The target is Golgi-associated plant pathogenesis-related protein 1 from Pectinidae.

Target sequence: MGCGSSQTESRAPAPQTSETPRAVENNNKQKEEVKKEAAVSEEDIKQQKFREEVLASHNKYRAKHGAESLTQAADLDLIAQNWADHLVKNDIFEHSSTEYGENLWGGGPNATGKEVTEAHYSEIKHYNFANGGFSMETGHFTQVVWKGSKELGTGYARNNNGMSVVCCNYRPAGNMQGSFATQVSPP

Starting minibinder: MSDEEEILLLLAEAKIEADRGNAEAVIRRFDRIRKLVHRVGDERFAKMYEQGLKEAYSKNGLPFQI

Predicted starting complex, target first:
Amino acid sequence: MGCGSSQTESRAPAPQTSETPRAVENNNKQKEEVKKEAAVSEEDIKQQKFREEVLASHNKYRAKHGAESLTQAADLDLIAQNWADHLVKNDIFEHSSTEYGENLWGGGPNATGKEVTEAHYSEIKHYNFANGGFSMETGHFTQVVWKGSKELGTGYARNNNGMSVVCCNYRPAGNMQGSFATQVSPP
Amino acid sequence: MSDEEEILLLLAEAKIEADRGNAEAVIRRFDRIRKLVHRVGDERFAKMYEQGLKEAYSKNGLPFQI
Repeated sequence: MGCGSSQTESRAPAPQTSETPRAVENNNKQKEEVKKEAAVSEEDIKQQKFREEVLASHNKYRAKHGAESLTQAADLDLIAQNWADHLVKNDIFEHSSTEYGENLWGGGPNATGKEVTEAHYSEIKHYNFANGGFSMETGHFTQVVWKGSKELGTGYARNNNGMSVVCCNYRPAGNMQGSFATQVSPP
Repeated sequence: MSDEEEILLLLAEAKIEADRGNAEAVIRRFDRIRKLVHRVGDERFAKMYEQGLKEAYSKNGLPFQI
């Protein structure tokens, strides 16, 4: 029903003689909080599962390359989510201006965290470990396995046209010139 | 021609091929564009590449990344 609880309220709050306005509002707040909590929990569960899948996939590949596991960072999740939302909302695809490492993925509506991470990691087939360095063909792979990166944030957004965008942010940033030989080990 | 001129030409060609649904021709042009954009190192061309990639690849059902 409409903007639900927020519109229904609120507020013909003339005090009733048998109940205080505070008691009436408390009852409405309890109902609204239950609905809000349930809706947030369902969406939070879906987003958390996606973030966990991306993190687990990263850490699977990182272990093969002798890199320590990344940990989820809630502030990076928010940053990555805000950027993914921005890209979808404005129908654009470009890097943010943050200081963090950043891998972006775009594609169909049913992207999984495993698929996205695999797409970034698959650039390993183009990487020359004997003469490592940055290239646009391998930069997503090297960021995934960058030993110096410690934290991961993940955002996922989808528009009404079926396009999905995934943003991964890394702290500290990887792909630092001059550091590839020490930061990116062969599997 | 200059790298910048070649990028602009390839972006235009890739748009035509994307409109035709020729995903292989789109990919080949973007493989070349990517190398040129890296060599040029200019933010304007990087942004043109990123937007062009999204438009051409999404039209052809291809995943893309930057």

All structures here were computed, and every statement about binding rests on a prediction rather than a measurement.

## Step 1: L9M+R29L

Computed binding went up with L9M+R29L. Binder positions 9 and 29 lay in the first and second helices, and neither touched the target steadily before or after, so the contacts did not explain the gain. Both substitutions entered the parent sequence, the best design so far and the basis for the next step.

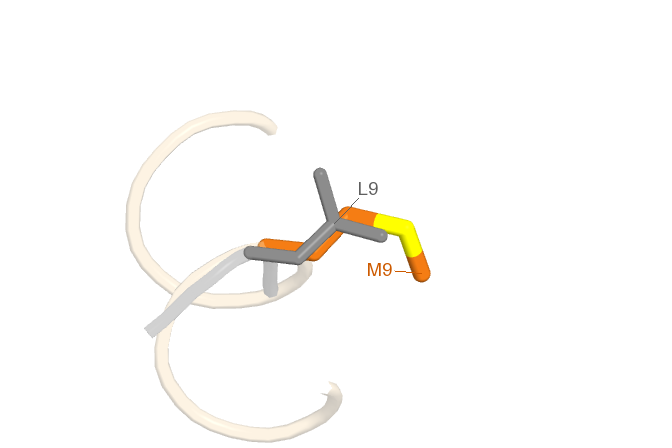
L9M in close-up, with the old side chain gray and the new one orange; target residues, blue in these views, are too distant to appear. These views use one predicted model apiece and draw its polar contacts as dashes; the text goes by what most predictions agree on, which may be fewer bonds.

## Step 2: K35P+E50W+F64V+I66Q

This combination sharply decreased predicted affinity, leaving no reliable bound model. In the parent, Lys35 formed a salt bridge with target Glu137, while Glu50 only grazed the target. The binder's terminal strand made backbone hydrogen bonds from Phe64 to target Gly106 and from Ile66 to target Leu104, with both side chains resting on target Phe93. Proline could have disturbed the second helix, and smaller or more polar strand residues could have weakened the packing, but these effects could not be separated. The parent was kept.

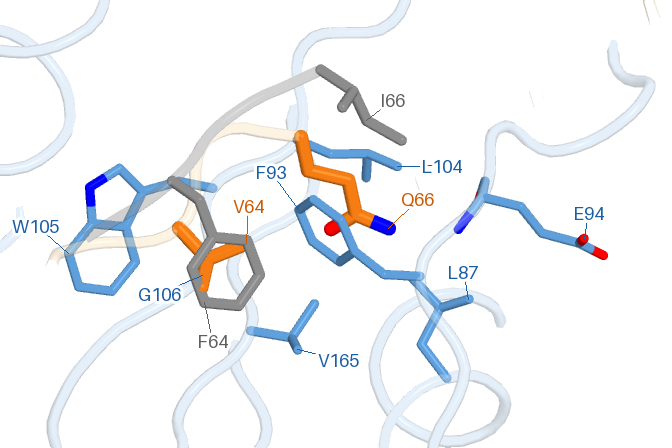
I66Q and F64V laid onto the earlier pose, near target Phe93, Leu104, Trp105 and Gly106.

## Step 3: E50Q+K54F

With E50Q+K54F, both in the third helix, computed binding went far down. Binder Lys54 had lain against target Asp91, Ile92, Phe93 and Met163 and formed a salt bridge with Asp91. Phenylalanine preserved the packing but had no charge to offer. Gln50 lost the faint contact that glutamate had made with target residues 93 to 95, and binder His38 came away from target Phe134 and Met136. Neither substitution was retained.

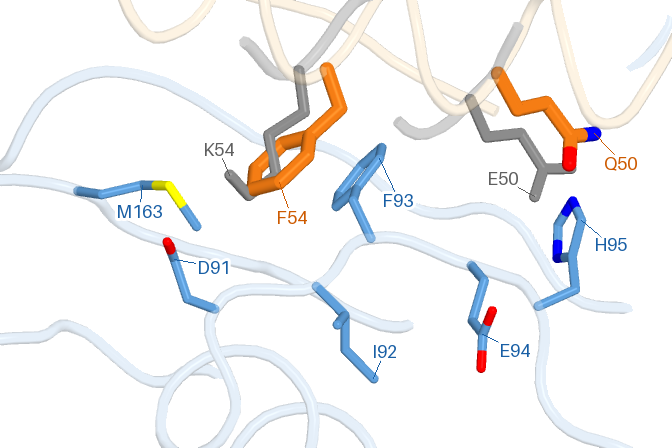
K54F and E50Q with target Asp91, Ile92, Phe93, Glu94, His95 and Met163.

## Step 4: K54F

On its own, K54F decreased predicted affinity. The ring again covered lysine's neighbors without the salt bridge to target Asp91. Binder His38 again lost its packing, and binder Gln65 lost touch with target Ala119. Lysine probably suited this site because it combines a hydrocarbon stem with a charged tip. The larger drop in step 3 suggested that E50Q had added a cost there. Lys54 stayed.

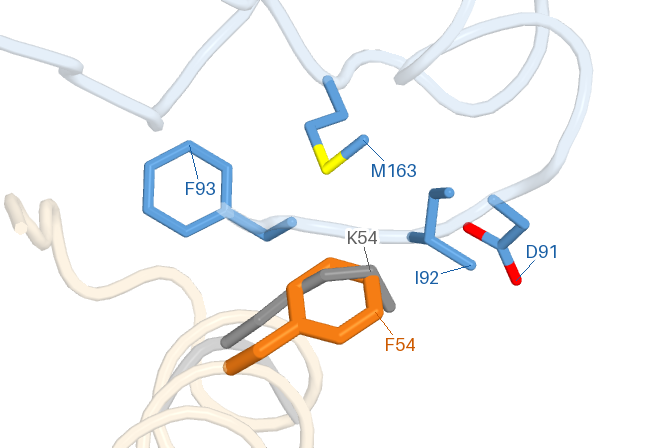
K54F beside target Asp91, Ile92, Phe93 and Met163.

## Step 5: H38E

Predicted affinity increased when H38E was made in the second helix. Histidine had leaned on target Phe134 and Met136. Glutamate lay against Ser135 and Met136 instead and added a hydrogen bond to the Met136 backbone. A carboxylate is a good acceptor for an exposed backbone NH in a loop, which plausibly accounted for the gain. Glu38 became part of the parent sequence.

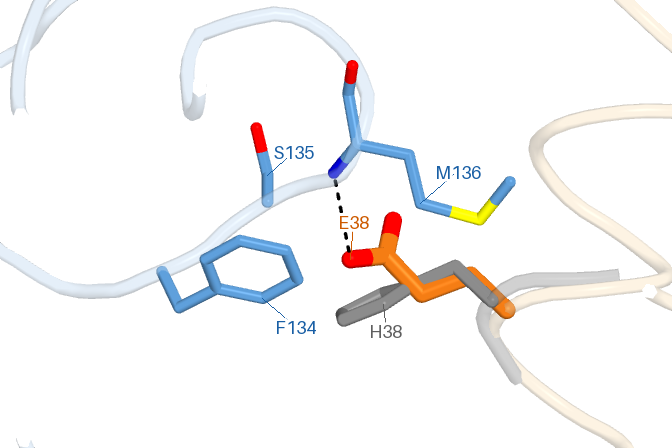
H38E next to target Phe134, Ser135 and Met136.

## Step 6: R34M+F45L+E50R+K54F

Computed binding went down steeply for R34M+F45L+E50R+K54F, and the binder could not be placed with confidence. In the parent, Arg34 touched target Met136, Phe45 had no lasting target contact, and Glu50 was marginal. Lys54 held target Asp91 through both a salt bridge and a hydrogen bond to its backbone. K54F had already been costly alone and probably contributed, but the other substitutions could not be judged individually. The set was dropped.

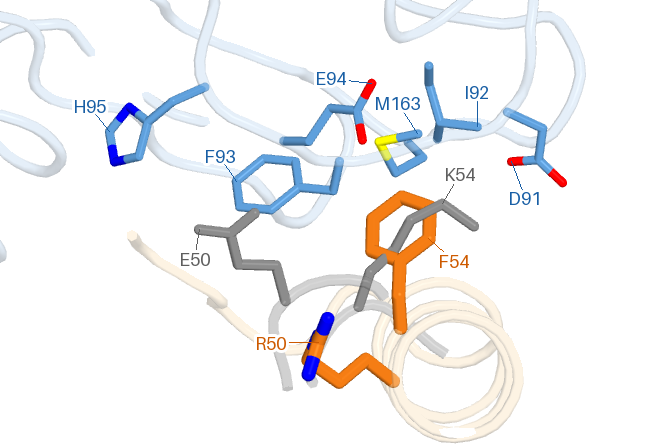
K54F and E50R with target Asp91, Ile92, Phe93, Glu94, His95 and Met163.

## Step 7: Y49F

Y49F, which removed a hydroxyl group from the third helix, decreased predicted affinity. Both rings packed against target Met136, and binder Arg34 even gained contact with target Glu137. The hydroxyl had shown no hydrogen bond to the target, so the interface offered no clear reason for the loss. The parent kept Tyr49.

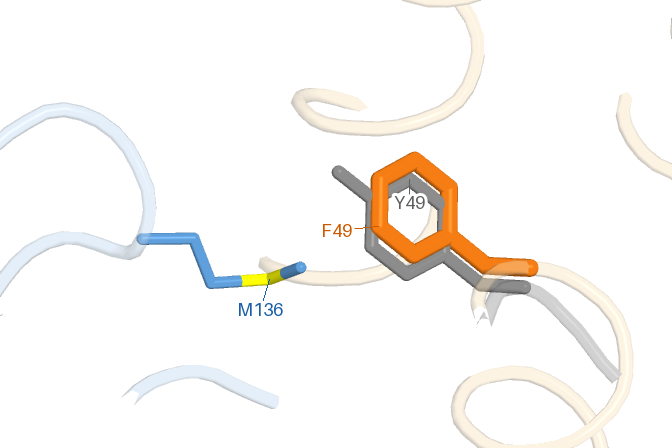
Y49F beside target Met136.

## Step 8: R34K+E38W+K54V+I66N

A large decrease in predicted affinity followed R34K+E38W+K54V+I66N, with no dependable pose to inspect. Binder Arg34 and Glu38 had both met target Met136, Lys54 had bridged to target Asp91, and Ile66 had nestled against target Phe93 and Leu104. Tryptophan lacks the carboxylate of Glu38, valine cannot form a salt bridge, and asparagine is a polar replacement for isoleucine. Any of these might have mattered, and none of the set was carried forward.

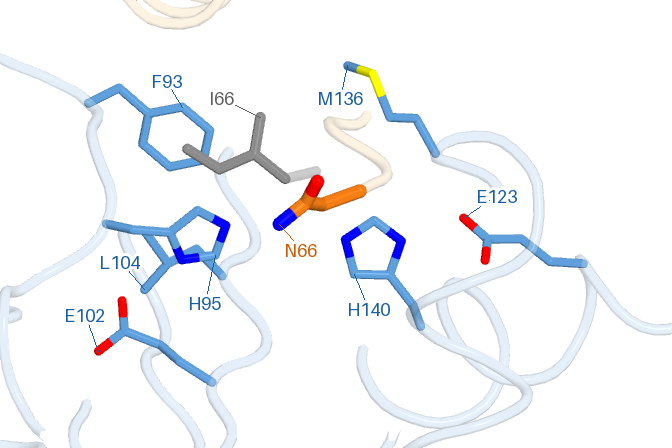
I66N laid onto the earlier pose, among target residues including Phe93, His95, Leu104 and His140.

## Step 9: E38D+K47F+F64I+I66V

Under E38D+K47F+F64I+I66V, computed binding went far down and the bound arrangement became uncertain. Binder Lys47 had only brushed target Glu94, whereas the other positions had been firmly engaged. Their replacements kept the acidic or hydrophobic character but were smaller. Asp38 may have fallen short of the target's Met136 backbone, and Ile64 and Val66 may have covered target Phe93 less well. No single cause was isolated, and the parent stood.

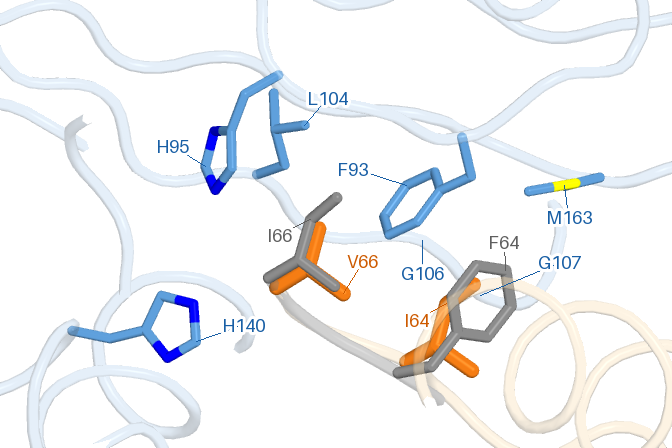
I66V and F64I near target Phe93, His95, Leu104, Gly106 and His140.

## Step 10: Y49W

Computed binding went down with Y49W. The larger ring still rested on target Met136, and binder Arg34 picked up contact with target Glu137. Binder Asp31 also came close to Glu137, a pairing of like charges that may have been unfavorable. That could not explain the loss with Y49F, however, so the two results showed only that an aromatic ring on Met136 was not the whole requirement. Tyr49 remained.

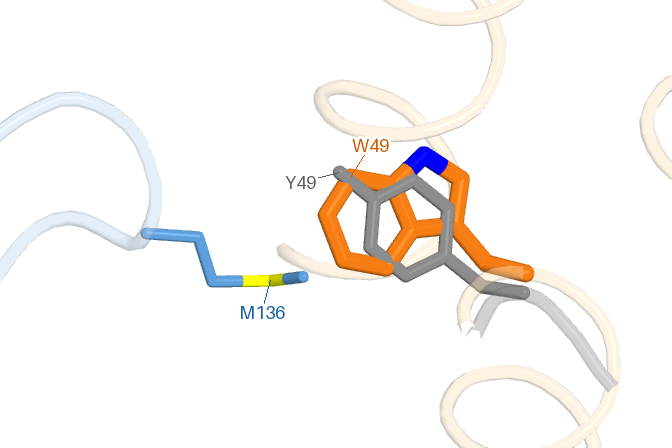
Y49W beside target Met136.

## Step 11: K54R+F64Y

The pair K54R+F64Y greatly decreased predicted affinity. Binder Arg54 maintained the salt bridge and hydrogen bond to target Asp91 but no longer touched target Met163. Binder Tyr64 preserved the packing on target Phe93 and Gly106 and the backbone hydrogen bond. The lost Met163 contact or a poorly accommodated hydroxyl might have contributed, although so small a change in contacts hardly explained so large a drop. Both substitutions were discarded.

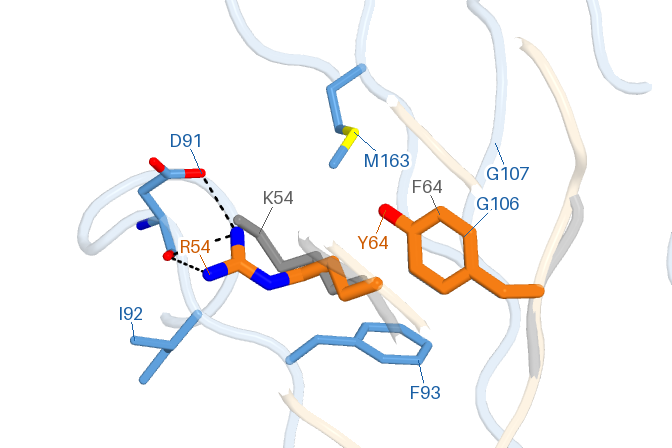
K54R and F64Y with target Asp91, Ile92, Phe93, Gly106, Gly107 and Met163.

## Step 12: A23P+R34M+A46L+K47F

Computed binding went up with A23P+R34M+A46L+K47F. Binder position 23 stayed clear of the target. Met34 packed against target Glu137 as well as Met136, Leu46 just reached Met136, and Phe47 lay against target Glu94, which lysine had only skimmed.

Unchanged binder residues shifted too. Gln51 gained a hydrogen bond to the backbone of target Phe93, and Glu50 settled against target Glu94 despite their like charges. Val37 left target Met136, and Lys54 stopped packing on target Asp91 while keeping its polar bonds.

Broader coverage of these target loops may have produced the gain, but no substitution could be credited alone. All four joined the parent sequence. R34M and K47F had appeared in steps 6 and 9, a reminder that a poor combination does not rule out each of its members.

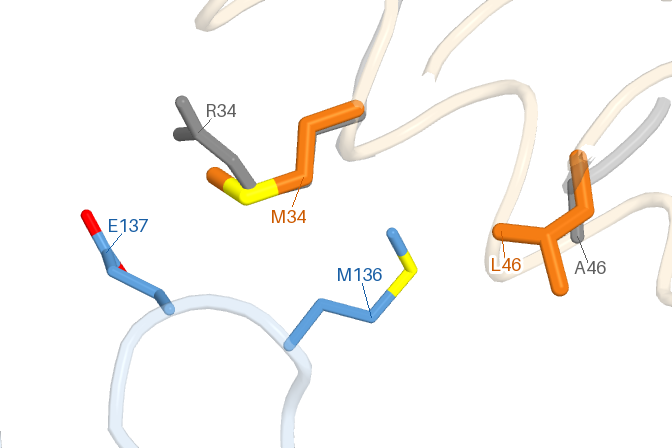
R34M and A46L with target Met136 and Glu137.

## Step 13: E38A+E50D

Predicted affinity decreased with E38A+E50D. Binder Ala38 made only glancing contact with target Met136, giving up the backbone hydrogen bond and the packing on Ser135. Binder Asp50 left target Glu94 and formed a salt bridge with target Arg11. Neither that bridge nor the relief of like charges was enough to rescue the pair. The result fitted the value of Glu38 seen in step 5, though E50D may have shared responsibility. Both glutamates were kept.

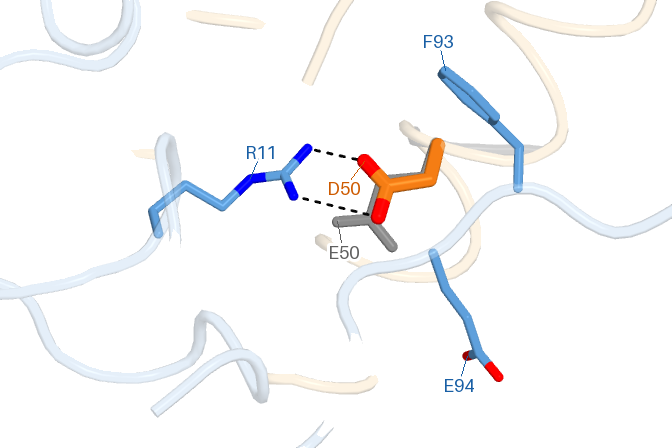
E50D, with the old binder laid onto the new pose, near target Arg11, Phe93 and Glu94.

## Step 14: F64M+Q65I

F64M+Q65I, in the terminal strand, made computed binding go down. Binder Met64 reproduced the contacts of phenylalanine. Binder Ile65 added packing on target Trp105 and Ala119 but could not make glutamine's hydrogen bonds to the Ala119 backbone and Glu123.

Farther away, binder Val37, Leu46 and Lys54 gained packing, while Glu50 left target Glu94 and Gln51 lost its bond to target Phe93. The extra nonpolar contact apparently did not repay the lost hydrogen bonds, although F64M was never tested separately. The parent was unchanged.

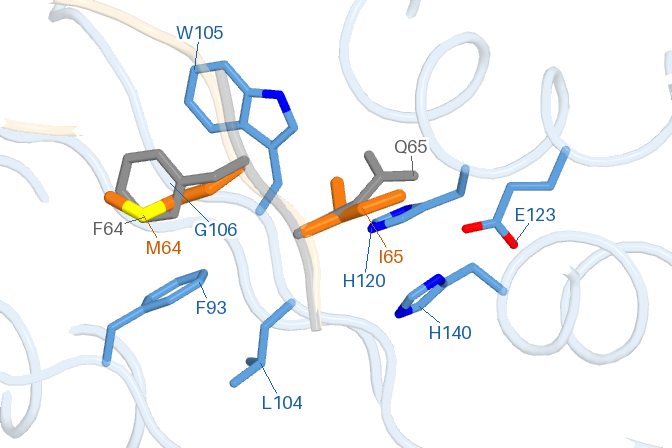
Q65I and F64M near target Phe93, Trp105, Gly106, His120, Glu123 and His140.

## Step 15: M34F+Q51R+F64Y+I66T

Predicted affinity decreased markedly for M34F+Q51R+F64Y+I66T, and no trustworthy pose emerged. Binder Met34 had covered target Met136 and Glu137, Gln51 had bonded to the backbone of target Phe93, and Phe64 and Ile66 had packed on that same residue. Bulkier side chains at 34 and 51 or added hydroxyls in the strand could have upset the fit. F64Y had also featured in the steep loss of step 11, but never alone. The variant was set aside.

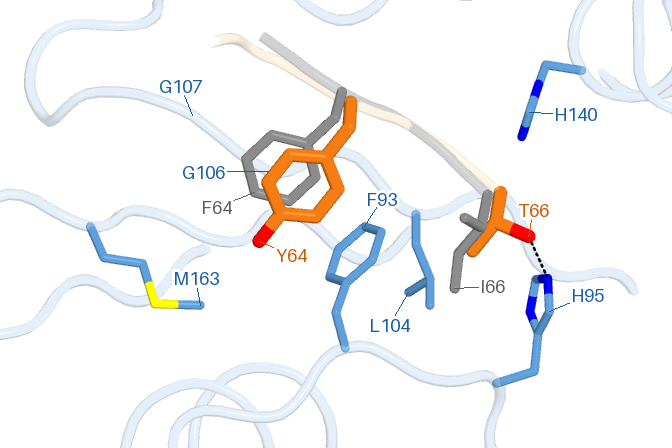
I66T and F64Y near target Phe93, His95, Leu104, Gly106 and His140.

## The best design and the target's preferences

The best design came from step 12 and carried L9M+A23P+R29L+R34M+H38E+A46L+K47F. Its predicted affinity was far higher than at the start, and its interface was modelled with confidence.

Final sequence: MSDEEEILMLLAEAKIEADRGNPEAVIRLFDRIMKLVERVGDERFLFMYEQGLKEAYSKNGLPFQI

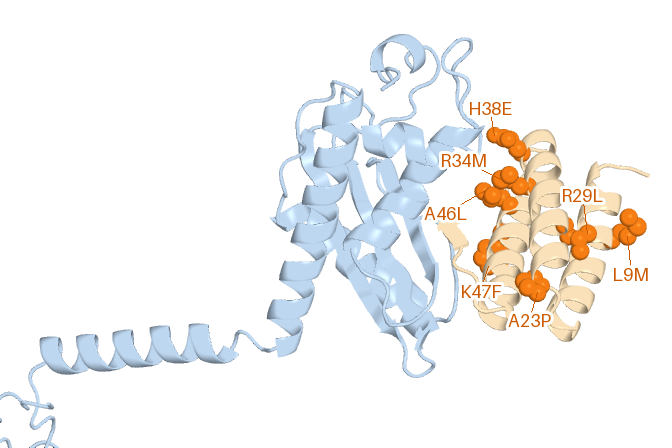
The final complex, with the target pale blue, the binder pale orange and side chains that differ from the start as orange spheres.

The predictions favored a binder strand paired with target Leu104 and Gly106, preceded by Pro63 on target Trp105. Sizable hydrophobic side chains, Phe64 and Ile66, covered target Phe93, and polar Gln65 bonded to target Ala119 and Glu123. Every variant that altered this strand had lower computed binding, though each carried several substitutions.

Around target Met136, the models favored Glu38 as a hydrogen-bond acceptor for the backbone, and Tyr49 over either other aromatic tried. At target Asp91 they favored Lys54, with its charged tip and a stem that reached target Met163. Met34, Phe47, Glu50 and Gln51 completed the best interface, with less individual evidence.

The changes to avoid, on these predictions, were trading the polar bonds at binder positions 38, 54 and 65 for nonpolar contact, shrinking or adding polarity to the side chains at 64 and 66, and assuming that a chemically similar residue would serve equally well.